# A minibinder against a predicted DNA-binding protein from Deinococcus

An arginine stands out on the helical surface of this target, a predicted DNA-binding protein from Deinococcus. It offers a binder both a positive charge to pair with and a long side chain to lie against.

Target sequence: MMTELPKLGTPARHALSELGITCLEDLTRFSRAQIGNLHGVGPRTMSLLQAALSARGLSFQTAEAQVNAAKAKKAERNKP

Starting binder, 72 residues: SEEIELLRREIRELMREARIVRRMYERDQRNGGGDEDERLSREDFMDLMRANYTFIANLRRRLAAAEAAAAQ

Predicted complex (target, then binder):
């Protein structure tokens, strides 16, 4: 089941939509840095997103997950 | 202020994330075992660190501006 995003200002909503983020669960594929660097996403938006994620037991992509994803990409590049 | 505290918290979290990535990379380099495909490449490591530190730099600029405004 997909969880709706919290109410956001128009710039933030647009920025997330450009990345294909339409629900709270979609955010788990992105790091804090990736979302926080988006135009229109400021500290209050990040706080709202973090609070919503935490309420559902979710999080932005963790450091460990970021490293593991990069390793998986490397493995795909090196396939015979 | 509320904004200053939010910015400080975000910076702390990103620094912690950067430290974890670095520790994982350094461990891979020390353990240099037989399966090279299971190690994080230097290029991928640098890309992860760059994304993190770009955001940290942006937050530090915003924090400095917020602190200056609060001092007036």
């Amino acid at each position: 089941m997909m969880t709706e995003l919290p109410k956001l200002g128009t710039p933030a909503r647009h920025a997330l939509s450009e990345l294909g983020i339409t629900c709270l669960e979609d955010l788990t594929r992105f790091s804090r840095a990736q979302i926080g660097n988006l135009h229109g996403v400021g500290p209050r938006t990040m706080s709202l997103l973090q609070a919503a994620l935490s309420a559902r037991g979710l999080s932005f992509q963790t450091a460990e997950a970021q490293v593991n994803a990069a390793k998986a990409k490397k493995a795909e590049r090196n396939k015979p | 202020s509320e904004e200053i505290e939010l910015l400080r918290r975000e910076i702390r979290e990103l620094m912690r994330e950067a430290r974890i990535v670095r520790r994982m990379y350094e461990r891979d380099q020390r353990n240099g075992g037989g399966d090279e495909d299971e190690r994080l490449s230097r290029e991928d490591f640098m890309d992860l660190m760059r994304a993190n530190y770009t955001f940290i730099a942006n937050l530090r600029r915003r924090l400095a501006a917020a602190e200056a405004a609060a001092a007036q």

All structures here are computed, and the effect of each mutation is inferred from those predictions rather than measured.

The arginine is target R32, which meets E10, E13, L14 and E17 on the binder's first helix and F55 on its second. The first helix continues past target A63, E64 and V67, and the loop between the helices reaches target K71, K74 and N78. Each mutant is built on and compared with the template, the best design so far. All mutations are in the binder.

## The loop and the start of the second helix

Carrying L40→D + N58→H, the binder is predicted to be severely impaired relative to the template. In the template, loop residue L40 rests on target V67 and K71, while binder N58 only grazes target N37. The mutant cannot be placed reliably. A carboxylate is a poor partner for valine, which makes L40→D the likelier cause, though neither mutation is tested alone.

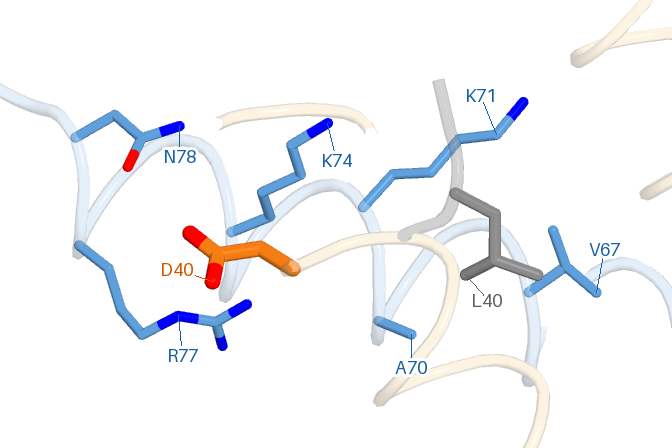
L40→D overlaid on the template's pose near target V67, A70, K71 and K74, with the old side chain gray, the new one orange and target residues blue. Throughout, dashed lines are the polar contacts of just the one model drawn; the text goes by what most predictions agree on, which may be fewer bonds.

Following D44→W + R62→M, the target is expected to be bound less well than by the template. Binder D44 touches target A70 and forms a salt bridge with target R77. Tryptophan keeps A70 and adds V67 but gives up the bridge, while M62 stays against target P43. Binder L40 and L48 both lose V67, suggesting that the large ring crowds its neighbours, although M62 may share the blame.

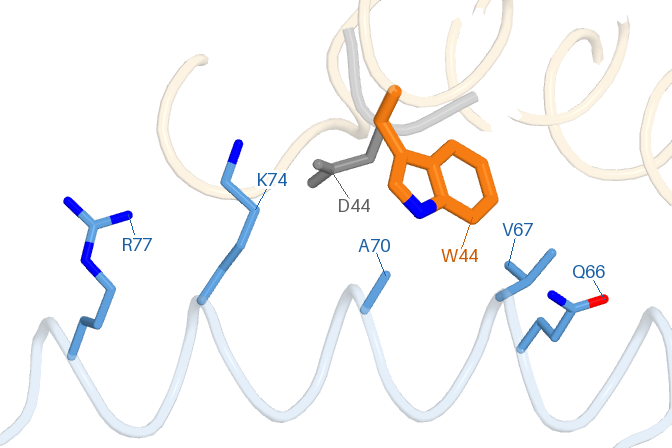
D44→W beside target Q66, V67, A70 and R77.

Mutant D37→W + D44→Y is modelled as a badly compromised binder. It removes the side chains that hydrogen-bond to target N78 and pair with target R77, respectively. No dependable complex emerges, so what either aromatic ring does instead is unknown.

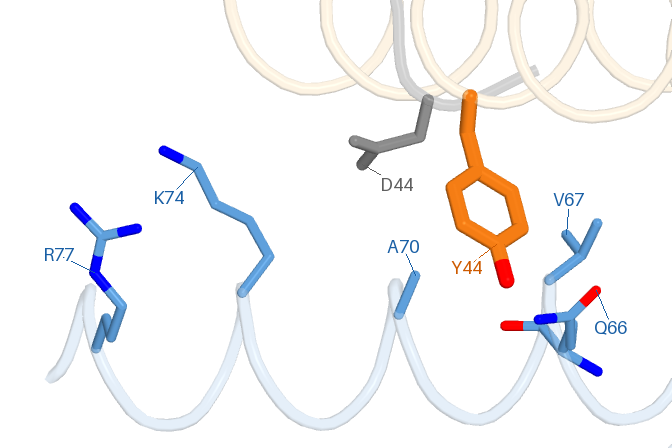
D44→Y with target V67, A70, K74 and R77.

As a result of D44→G, predicted affinity falls sharply. Glycine has no side chain to offer target A70 or R77, and the binder's position becomes uncertain. Glycine also tends to destabilise helices, so the cost may come from a loosened second helix as well as from lost contacts.

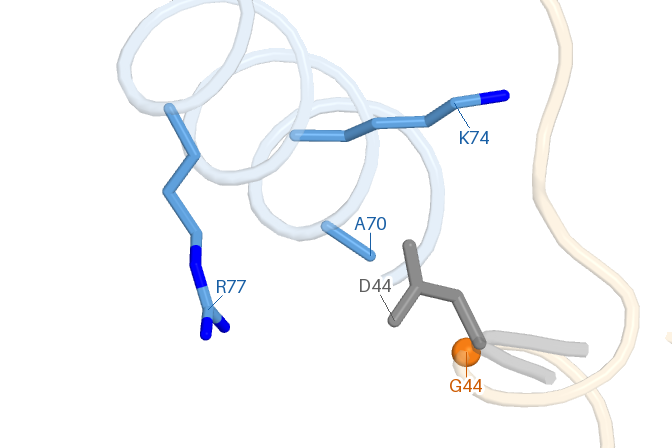
D44→G opposite target A70, K74 and R77.

Carrying D44→R + N52→W, the binder is greatly weakened in the prediction. Position 44 now brings a positive charge to where aspartate paired with target R77, and a bulky ring replaces an asparagine that only brushed target A33. Repulsion and crowding are both plausible, but there is no trustworthy pose to tell them apart.

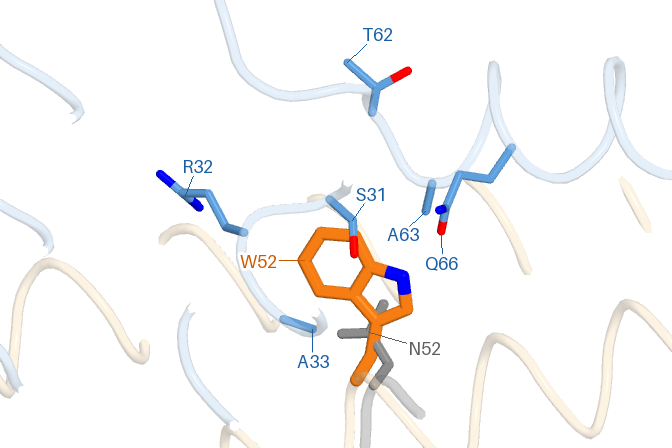
N52→W near target R32, A33, A63 and Q66.

Following D37→N, the target is predicted to be bound about as well as by the template. Asparagine preserves the hydrogen bond to target N78 and also lies against that residue, so this contact appears not to need a negative charge. The template keeps D37.

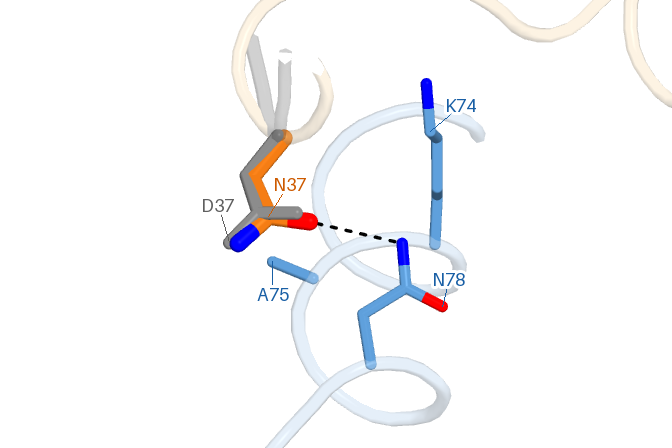
D37→N with target K74, A75 and N78.

## Around target N37 and V67

Mutant R23→E + T54→N is computed to be roughly equivalent to the template and is not retained. Position 23 has no lasting target contact with either charge, and position 54 loses only a faint touch on target N37. Little of the interface is at stake, which fits the result.

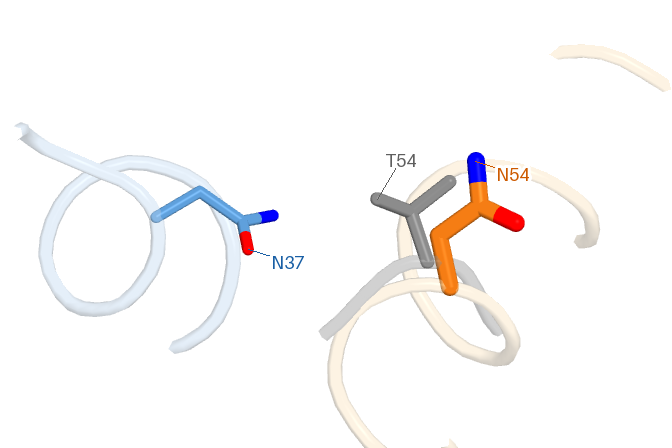
T54→N beside target N37.

As a result of R39→K + F55→Y, predicted affinity increases, and this mutant becomes the template. Position 39 keeps its backbone hydrogen bond to target K74. Tyrosine covers target A33, G36 and N37 as phenylalanine did, though it misses R32 in this model. Its hydroxyl may suit this partly polar patch, but the contacts do not explain the gain or assign it to either mutation.

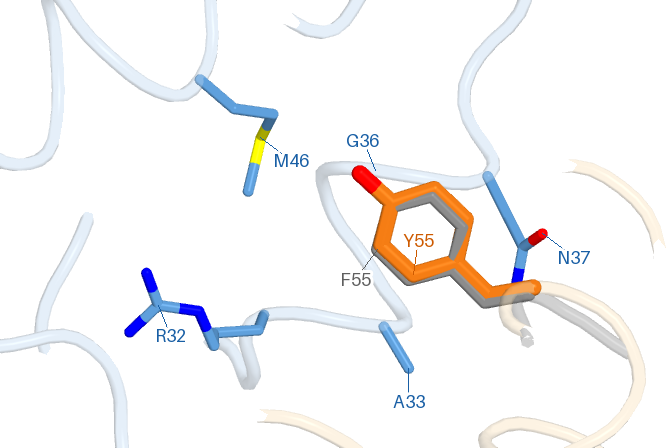
F55→Y among target R32, A33, G36, N37 and M46.

Carrying E36→Q + L40→E, the binder is expected to bind far more weakly than the new template. Binder E36 had a backbone hydrogen bond to target K74, and L40 lay on target V67. The mutant finds no convincing placement. Both mutants with an acid at position 40 fare badly, suggesting a need for a nonpolar side chain there, although each carries a second mutation.

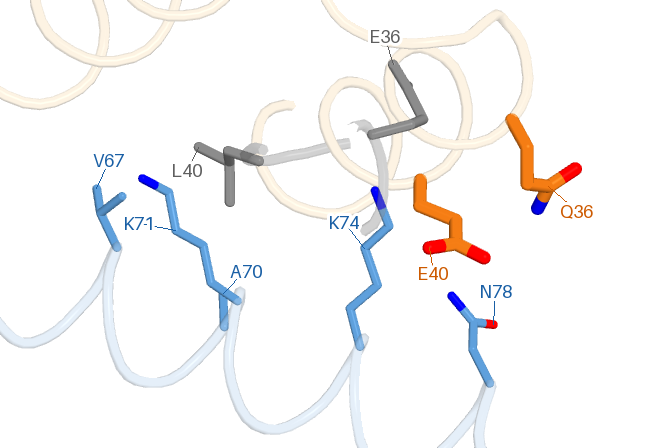
E36→Q + L40→E overlaid on the template's pose, with target V67, A70, K71, K74 and N78.

Following Y55→I, the target is modelled as less well bound than by the template. Isoleucine still reaches target A33 and N37 but loses G36. A glycine leaves the helix backbone exposed, and a flat aromatic ring probably covers that shallow spot better than a short, branched side chain can.

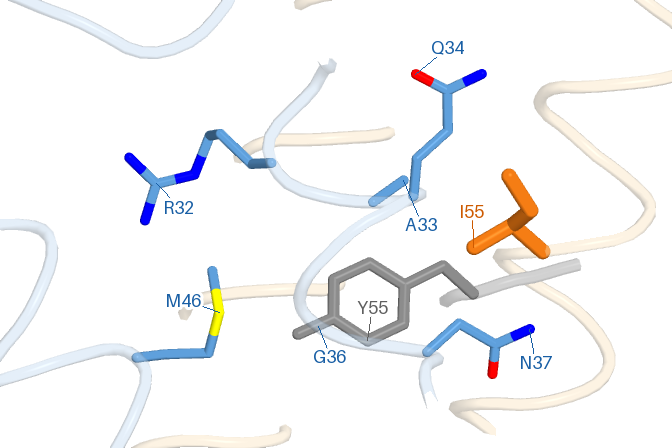
Y55→I facing target R32, A33, G36 and N37.

## Along target E64, Q66 and A70

Mutant I20→L + D44→F behaves in the prediction much like the template, which stays in place. Binder I20 lay on target A63 and E64, whereas leucine only skims E64. F44 trades the salt bridge with target R77 for contact with V67 and keeps A70. Gains and losses may cancel, but in this setting aspartate at position 44 is replaceable.

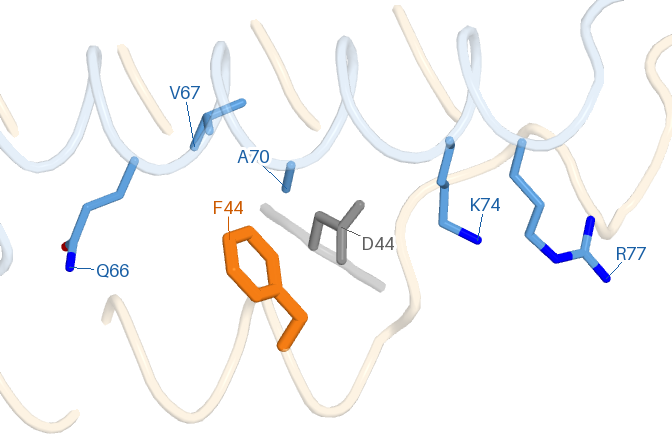
D44→F with target Q66, V67, A70 and R77.

As a result of L48→M, computed affinity rises, and the mutation joins the template. Methionine meets the same target residues as leucine, Q66 and V67, and its flexible, unbranched chain may fit them more closely. Elsewhere, binder D37 settles against target N78. The salt bridge from binder D44 to target R77 is among the contacts lost, another sign that it is dispensable.

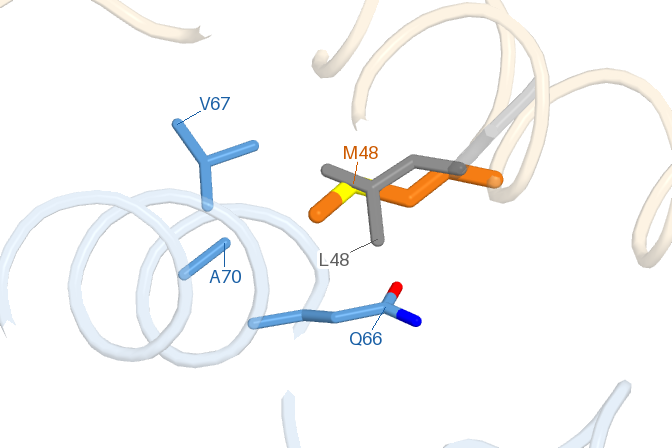
L48→M against target Q66, V67 and A70.

Carrying S41→Y + D44→Y, the binder is predicted to be much poorer than the template. S41 scarcely reached target K74, whereas Y41 spreads across target A70, K71 and K74. Y44 keeps the contact with A70. Meanwhile, binder E36 loses its backbone hydrogen bond to K74, and D37 no longer lies against target N78. The added bulk may displace the loop, costing more than the new contacts provide.

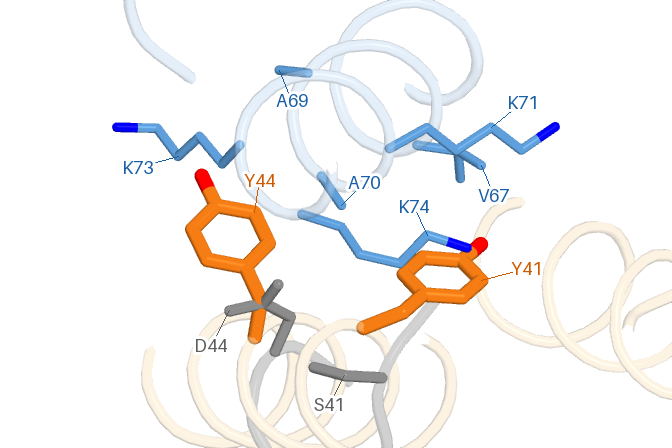
S41→Y + D44→Y beside target V67, A70, K71 and K74.

## The two helices, from target P43 to K71

Following L7→V, the target is expected to be held about as well as before. L7 has no stable contact in the current template, while valine touches target P43. This small contact at the rim of the interface seems to add little, and the template keeps leucine.

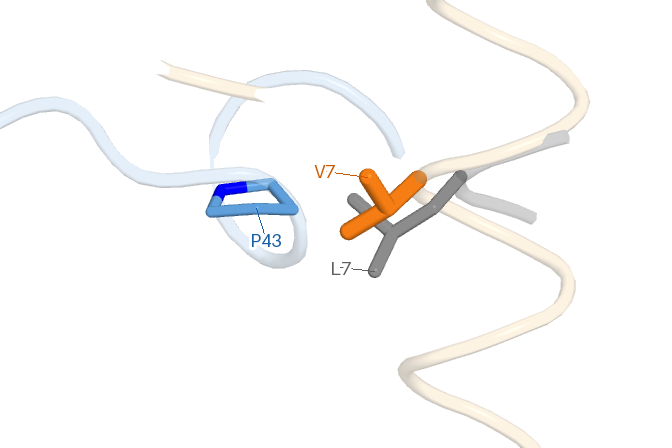
L7→V next to target P43.

Mutant S41→E + M48→E is modelled as a severely compromised binder. In the template, S41 lies at the fringe of target K74, and M48 covers target Q66 and V67. The mutant has no well-defined bound arrangement. Putting a charge against V67 is the probable cost, echoing position 40, but E41 cannot be ruled out.

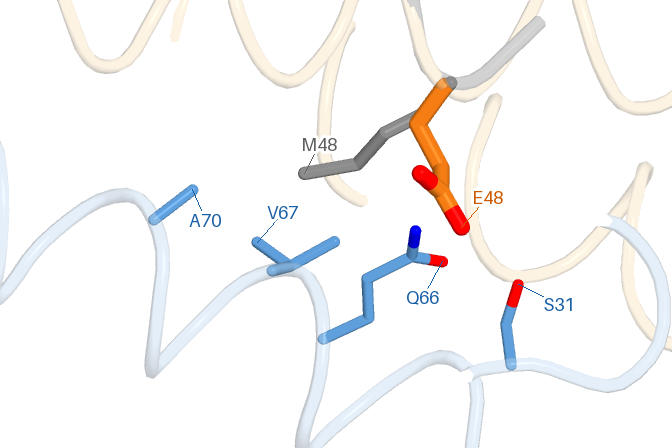
M48→E overlaid on the template's pose, with target S31, Q66, V67 and A70.

As a result of D28→R + A51→R, predicted affinity drops steeply. Binder D28 formed a salt bridge with target K71. R28 reaches target V67 and hydrogen-bonds to target N68, but it places a positive charge close to that lysine. Position 51 keeps its backbone hydrogen bond to target N37, while binder E17 loses its bridge to target R32 and binder V21 leaves V67. Charge repulsion is a reasonable explanation, though the bulk of R51 may contribute.

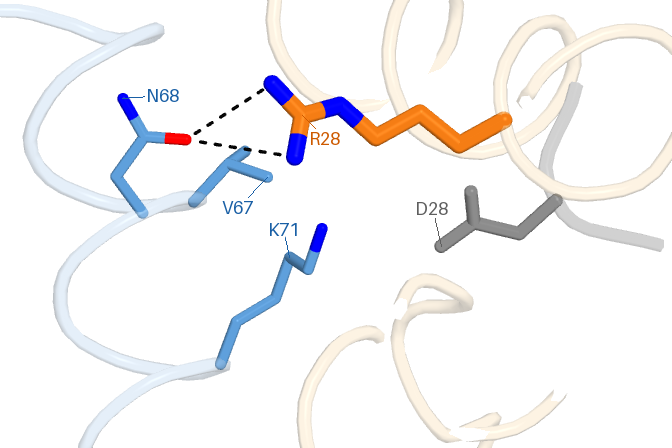
D28→R near target V67, N68 and K71.

Carrying L6→A + T54→R, the binder improves in predicted binding and becomes the template. Alanine gives up a marginal contact with target S47, and arginine lies on target N37, as threonine did in the preceding template. The longer polar side chain may cover that asparagine better. However, no new contact appears and binder E17 loses its salt bridge with target R32, so the source of the gain remains unclear.

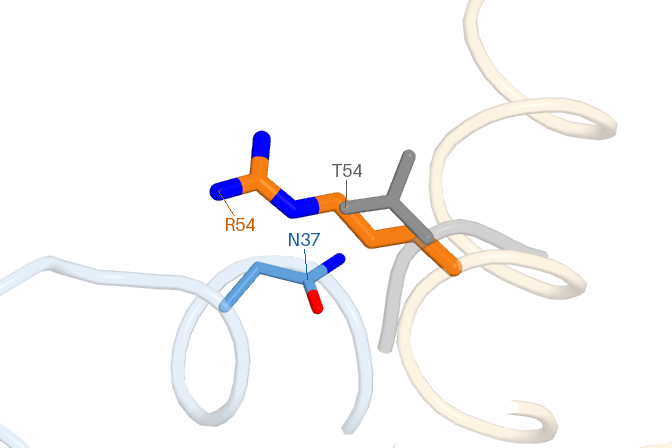
T54→R beside target N37.

## The interface as a whole

The best design overall carries L6→A + R39→K + L48→M + T54→R + F55→Y. It is predicted to bind far better than the starting binder, with a confidently modelled interface.

Final sequence: SEEIEALRREIRELMREARIVRRMYERDQRNGGGDEDEKLSREDFMDMMRANYRYIANLRRRLAAAEAAAAQ

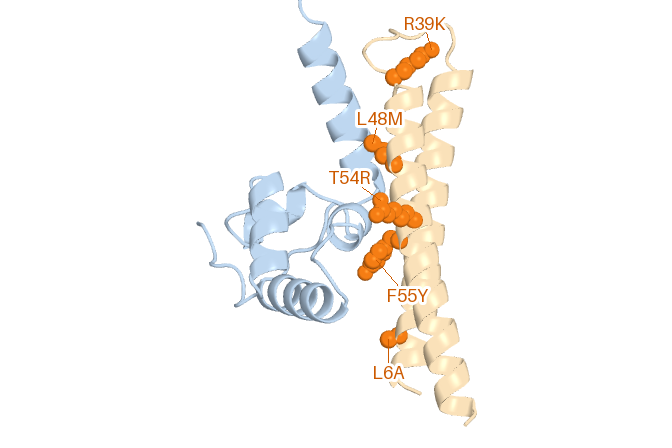
The final complex, with the target pale blue, the binder pale orange and the side chains that differ from the start as orange spheres.

The predictions favor nonpolar side chains around target V67, supplied by binder V21, M24, L40 and M48. Methionine at position 48 is the only improvement traced to a single mutation. Over target A33 and G36, they favor an aromatic ring at binder position 55, where tyrosine outperforms isoleucine. Nearby, binder A51 and Y55 make backbone hydrogen bonds with target N37, and R54 lies against it.

Around these patches, the favored design matches the target's positive charges with acids: binder E10 and E13 pair with target R32, and binder D28 with target K71. The loop holds target K74 through backbone hydrogen bonds from positions 36 and 39, and target N78 through position 37, where either aspartate or asparagine serves.

The predictions argue against glycine at binder position 44. Less directly, because the mutations come in pairs, they also disfavor acids at 40 or 48, a positive charge at 28, and tyrosines at 41 and 44 together. Aspartate is the safest choice at 44 even without its salt bridge: phenylalanine is tolerated in one pairing, but every mutant with tryptophan, tyrosine or arginine there is predicted to bind worse.